# A nanobody against a bacterial hemerythrin-like protein

An aspartate on one of the target's helices marked this site, a negative charge between two arginine-bearing positions in a patch that also held leucines, a tyrosine and a histidine. The target was a bacterial hemerythrin-like domain-containing protein, possibly a single domain of it, and the binder was a nanobody. All structures and effects described here were computed by comparing predicted complexes, and none was measured.

Target sequence: MPKSAREALEGEHERLRAAVSRLREALSGADGRSPEIAEALSRLADELFQHEASEAWRVLAGARFEGEHLSLRSLARDLRTVWDDPQAYPFPHAARLAMTLADGVSAHLDLEAAELLR

Starting nanobody: EVQLVESGGGLVQAGDSLRLSCTASGRVLLSSPMAWFRQAPGKEREFVSVIVRAFGIIDYADSVRGRFSISADSAKNTVYLQMNSLKPEDTAVYYCAVSKRFDDDYYRLEEVYDHWGQGTQVTVSS

Residues are numbered sequentially along each chain, without an antibody numbering scheme. Each variant was built on the best design so far, called the parent, and compared with it.

## CDR1 beside the target's Tyr89

The first variant, L29Y, replaced the binder's Leu29, which lay against the target's Asp78, Thr81 and Tyr89. Versus the parent, it was predicted to bind far worse. No reliable pose emerged, so the tyrosine's contacts were unknown, but a rigid ring was probably too large for the space. The starting design remained the parent.

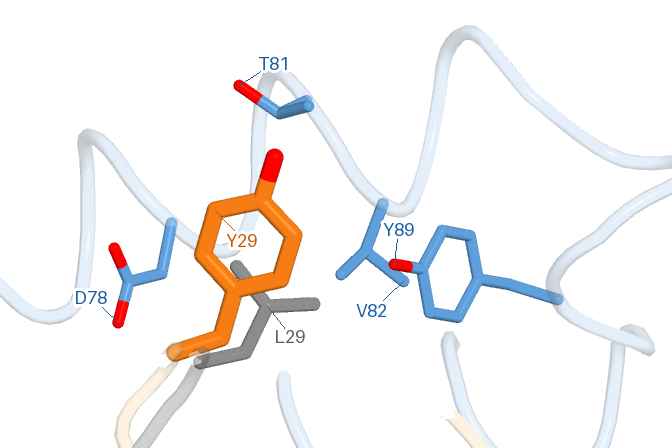
L29Y near the target's Asp78, Thr81, Val82 and Tyr89, with the old side chain gray, the new one orange and target residues blue, as in all the close-ups. Each close-up shows one of several predicted models, with close polar atoms joined by dashes; only those that persist from model to model count as bonds in the text.

L29W changed the same leucine, again in contact with Asp78, Thr81 and Tyr89. When tryptophan went in, predicted affinity fell sharply. This complex could not be placed with confidence either, which fitted a size limit at position 29, and the change was dropped.

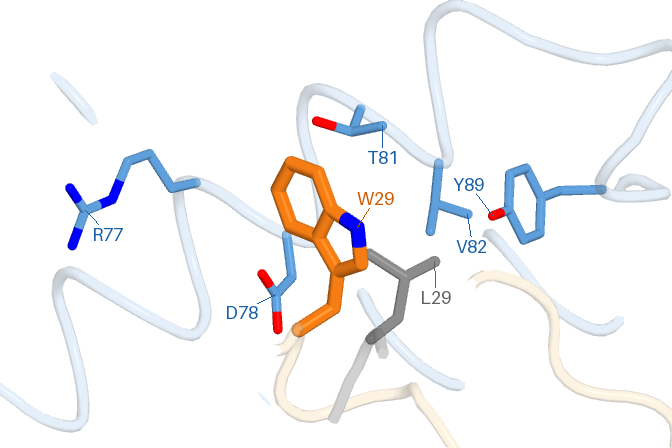
L29W with the target's Arg77, Asp78, Thr81, Val82 and Tyr89.

## The polar contacts at Arg96, His93 and Asp78

A54G and D104Y came together. The binder's Ala54 in CDR2 grazed the target's Leu75, Leu97 and Thr100, while its Asp104 in CDR3 formed a salt bridge with the target's Arg96. Modelled binding suffered badly, and the pair was discarded. There was no dependable pose to inspect. Tyrosine could not supply the charge for a salt bridge, and glycine may have loosened CDR2, but their effects could not be separated.

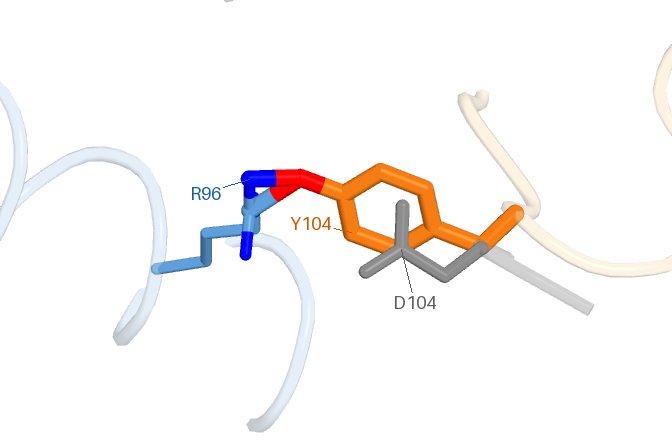
D104Y beside the target's Arg96.

Another variant combined S31R and R101L. The binder's Ser31 hydrogen-bonded to the target's His93 and nestled against it and Leu97, whereas the binder's Arg101 only brushed His93. For this pair, binding was expected to fall steeply, so the parent stayed. The pose was uncertain. A long, charged arginine may not have fitted where serine sat, though the change at 101 could also have mattered.

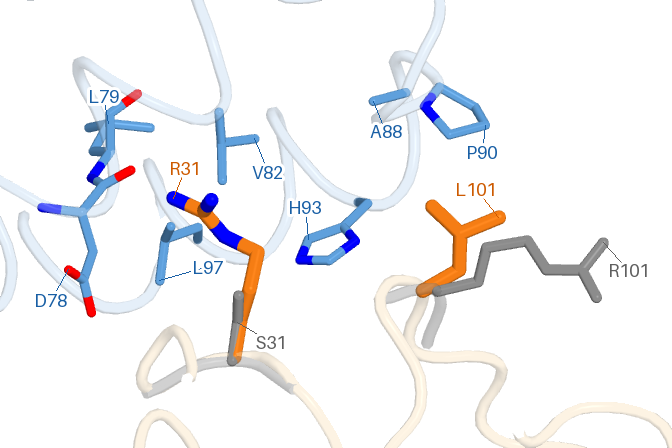
S31R and R101L laid onto the earlier design's pose, among the target's Asp78, Leu79, Val82, Ala88, Pro90, His93 and Leu97.

R27L was paired with S31A. The binder's Arg27 made a salt bridge with the target's Asp78 and a hydrogen bond to Thr81, and Ser31 held its hydrogen bond to His93. With these changes, predicted binding weakened greatly, and neither was kept. No trustworthy pose was found. Leucine and alanine side chains cannot form such polar bonds, a plausible cause, although neither change could be blamed alone.

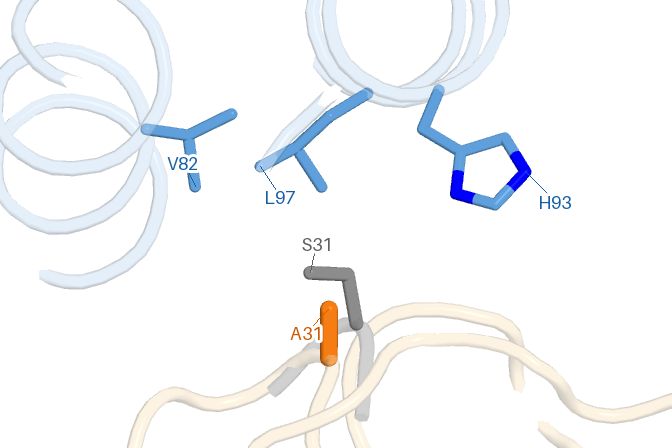
S31A with the target's Val82, His93 and Leu97.

## The CDR1 loop and its CDR3 neighbors

V28I altered the binder's Val28, which had no lasting contact with the target. The change was expected to improve binding, and this variant became the parent. Ile28 stayed clear of the target too, so the contacts did not explain the gain. The extra carbon may have helped support CDR1.

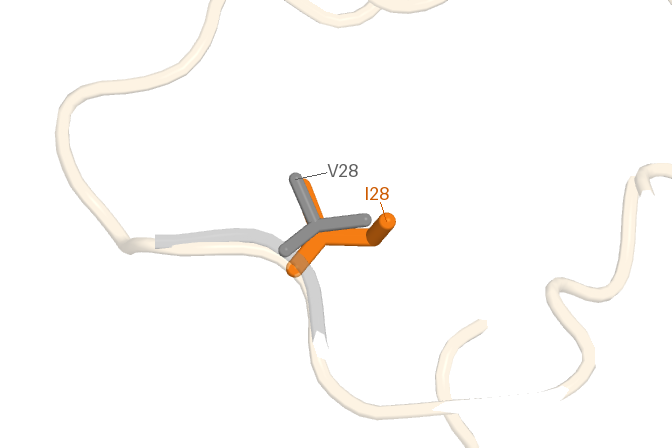
V28I, with no target residue close enough to be drawn.

D104E lengthened the binder's Asp104, the salt-bridge partner of the target's Arg96. Versus the parent, it was predicted to bind about equally well. Glu104 made the same bridge, suggesting that a flexible arginine could meet a carboxylate of either length. Asp104 was retained.

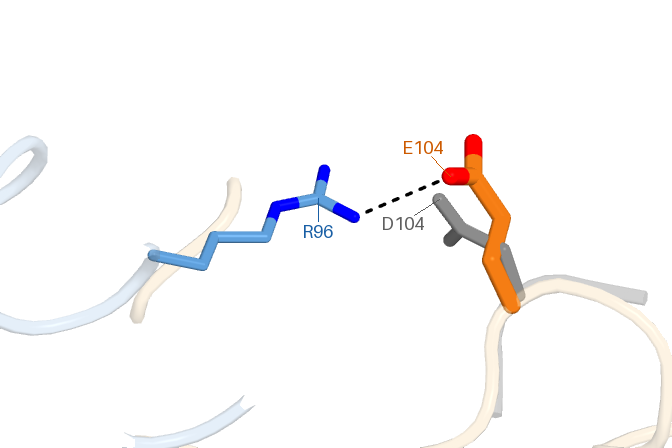
D104E beside the target's Arg96.

L29V arrived with S99A. The binder's Leu29 still rested on the target's Asp78, Thr81 and Tyr89, and Ser99 in CDR3 had no consistent target contact. When both went in, predicted affinity rose, and both were carried forward. Val29 kept the leucine's partners and added the target's Val82, while the binder's Arg101 now met the target's Pro90. Ala99 remained off the interface. A shorter side chain at 29 may have let the loop settle closer, consistent with the aromatic results, but S99A could have shared the credit.

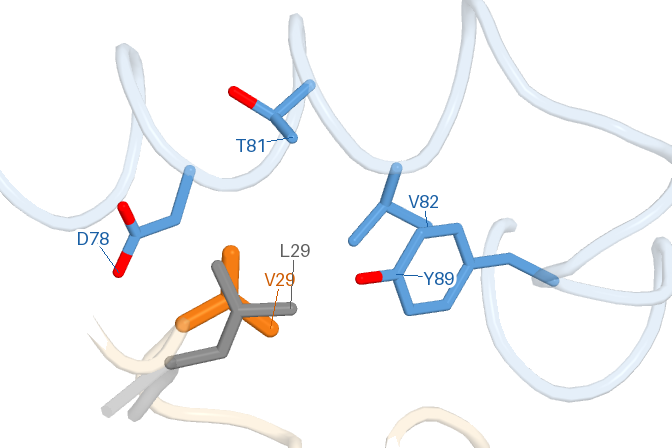
L29V with the target's Asp78, Thr81, Val82 and Tyr89.

## Along the target's helices and connecting loop

L30T was combined with I57S. The binder's Leu30 lay against the target's Ser74 and Leu75 and hydrogen-bonded to Asp78 through its backbone, while Ile57 in CDR2 only skimmed the target's Arg96. Modelled binding suffered heavily, and the parent was unchanged. Thr30 kept the backbone bond and added another hydrogen bond to Asp78, but lost Ser74 and Leu75. Ser57 still skimmed Arg96. A backbone hydrogen bond to the target's His93 also passed from the binder's Phe102 to its Lys100. The new polar bond apparently did not repay the lost packing, though I57S may have contributed.

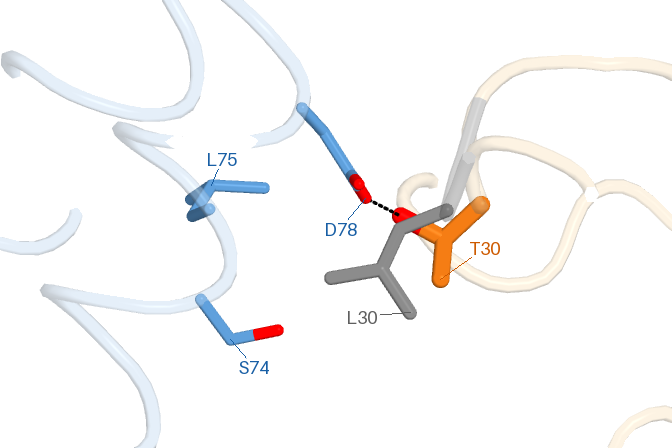
L30T with the target's Ser74, Leu75 and Asp78.

K100H changed the binder's Lys100, which stretched across Ala88 and Tyr89 in the target's loop. For this variant, binding was expected to fall, and lysine stayed. His100 touched Tyr89 but no longer Ala88, perhaps because a short ring lacked the reach of lysine's flexible chain.

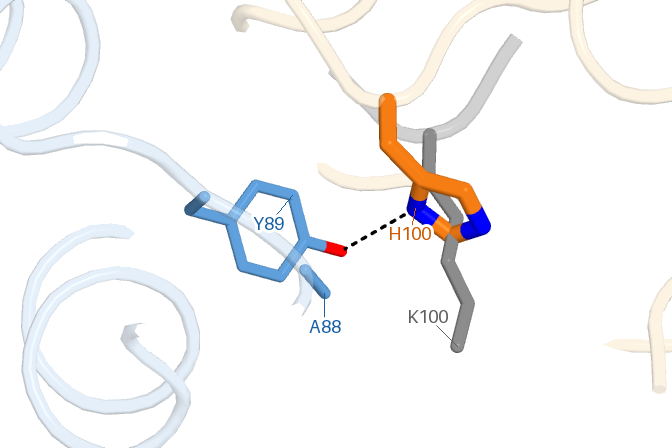
K100H with the target's Ala88 and Tyr89.

D104E was then tried in the newer parent, where the binder's Asp104 made only marginal contact with the target's Arg96. With glutamate, predicted binding held roughly steady, and the change was not adopted. Glu104 did form a salt bridge, so restoring that contact seemed to be worth little here, possibly because it was exposed to water.

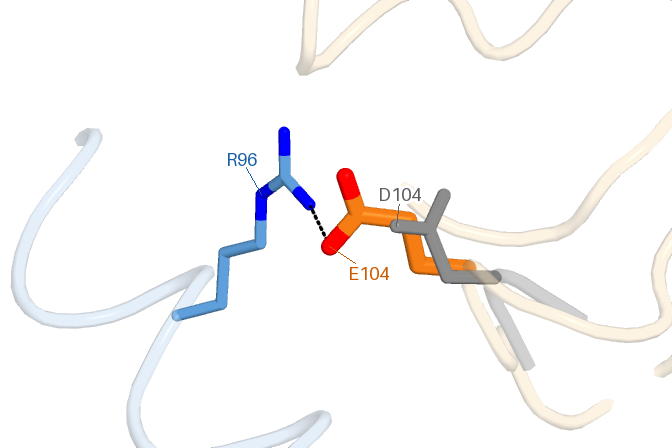
D104E in the newer parent, next to the target's Arg96.

V29L and L30I changed adjacent binder residues. Val29 contacted the target's Asp78, Thr81, Val82 and Tyr89, and Leu30 covered Ser74 and Leu75 while keeping its backbone bond to Asp78. The pair was expected to weaken binding greatly and was set aside. Leu29 lost Val82, and the binder's Arg101 lost Pro90. Ile30 kept the backbone bond but leaned on Asp78 in place of Ser74 and Leu75. Like threonine, isoleucine branches next to the backbone, which may have kept it from reaching that patch. The reversal at 29 probably added to the cost.

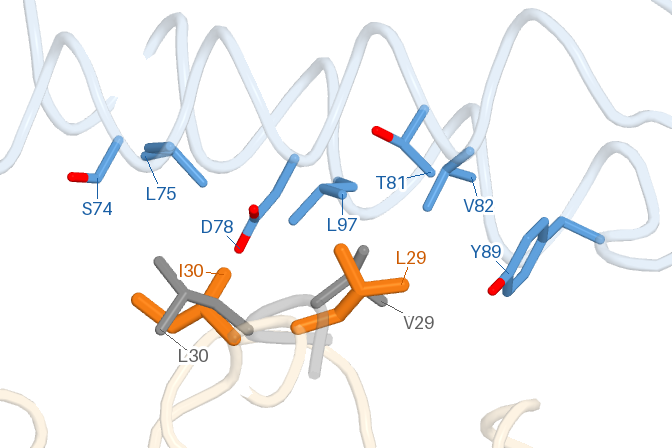
V29L and L30I with the target's Ser74, Leu75, Asp78, Thr81, Val82, Tyr89 and Leu97.

## In and around CDR1 and CDR3

M34I replaced the binder's Met34, which made no persistent contact with the target. Versus the parent, the variant was predicted to bind about as well. Ile34 was likewise away from the target, and either hydrophobic residue seemed to serve. Methionine was kept.

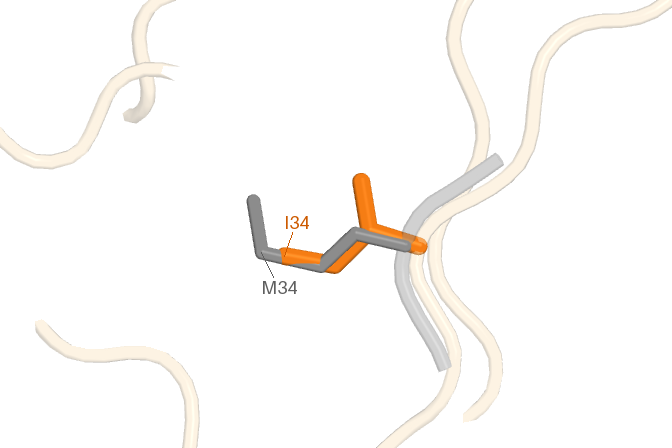
M34I, with no target residue near enough to be shown.

S31L changed only the binder's Ser31, hydrogen-bonded to the target's His93 and tucked against Leu97. When leucine was put there, predicted affinity dropped sharply, and serine stayed. The pose could not be determined with confidence. Together with the arginine and alanine variants, this suggested a need for a small side chain with a hydroxyl, although only leucine was tested alone.

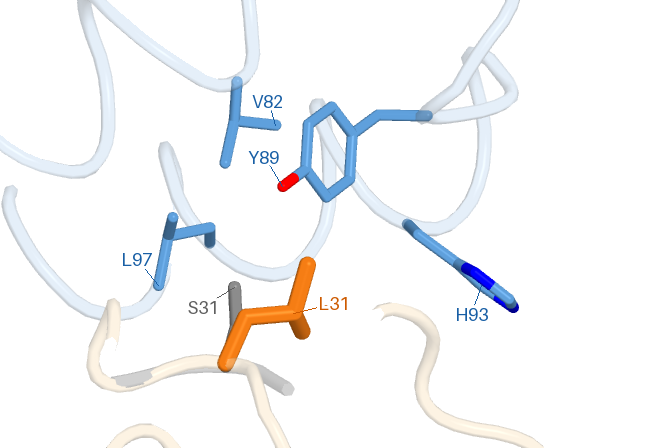
S31L with the target's Val82, Tyr89, His93 and Leu97.

Y106E changed the binder's Tyr106 in CDR3, which had no regular contact with the target. Modelled binding improved, and the change was kept. Glu106 did not engage the target either, leaving the gain unexplained by contacts. An effect on loop shape or overall charge was possible.

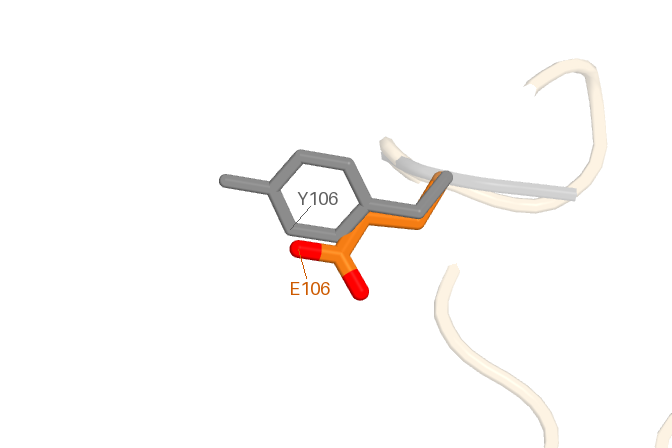
Y106E, with no target residue within drawing distance.

## What the site favored

The best design carried V28I, L29V, S99A and Y106E. It was predicted to bind far better than the start, with a confidently modelled interface.

Final nanobody: EVQLVESGGGLVQAGDSLRLSCTASGRIVLSSPMAWFRQAPGKEREFVSVIVRAFGIIDYADSVRGRFSISADSAKNTVYLQMNSLKPEDTAVYYCAVAKRFDDDEYRLEEVYDHWGQGTQVTVSS

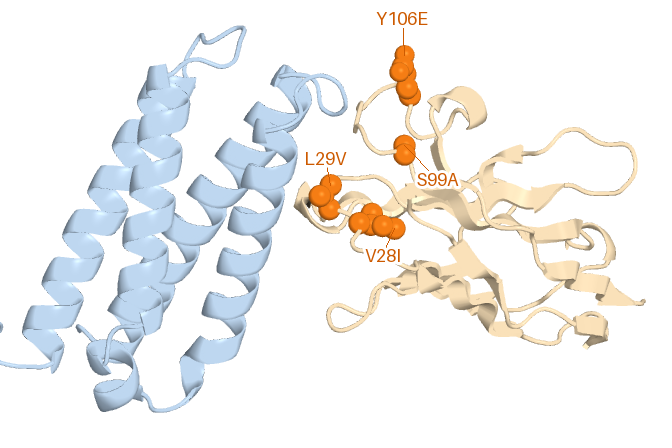
The whole final complex, with the target pale blue, the binder pale orange and the side chains that differ from the start as orange spheres.

The predictions favored a closely fitted CDR1. The binder's position 29 suited a compact hydrophobic residue against the target's Asp78, Thr81, Val82 and Tyr89. Position 30 suited leucine, reaching Ser74 and Leu75, and position 31 suited serine, bonded to His93. The binder's Arg27 paired with Asp78, though in the final model it also lay near the like charge of the target's Arg77.

Elsewhere, the binder's Phe55, never varied, covered the target's Arg96, Leu97 and Thr100, and its Phe102, also untested, lay against His93 and Arg96. Lysine was preferred over histidine at the binder's position 100, beside Tyr89, and Arg101 met the target's Pro90. Either acidic residue served at 104, opposite Arg96. Positions 28 and 106 showed that changes outside the contact surface could also improve predicted binding.

The models argued against aromatic rings at 29 and bulk at 31. Less certainly, because these came in paired changes, they disfavored threonine or isoleucine at 30 and the loss of charge at 27 or 104.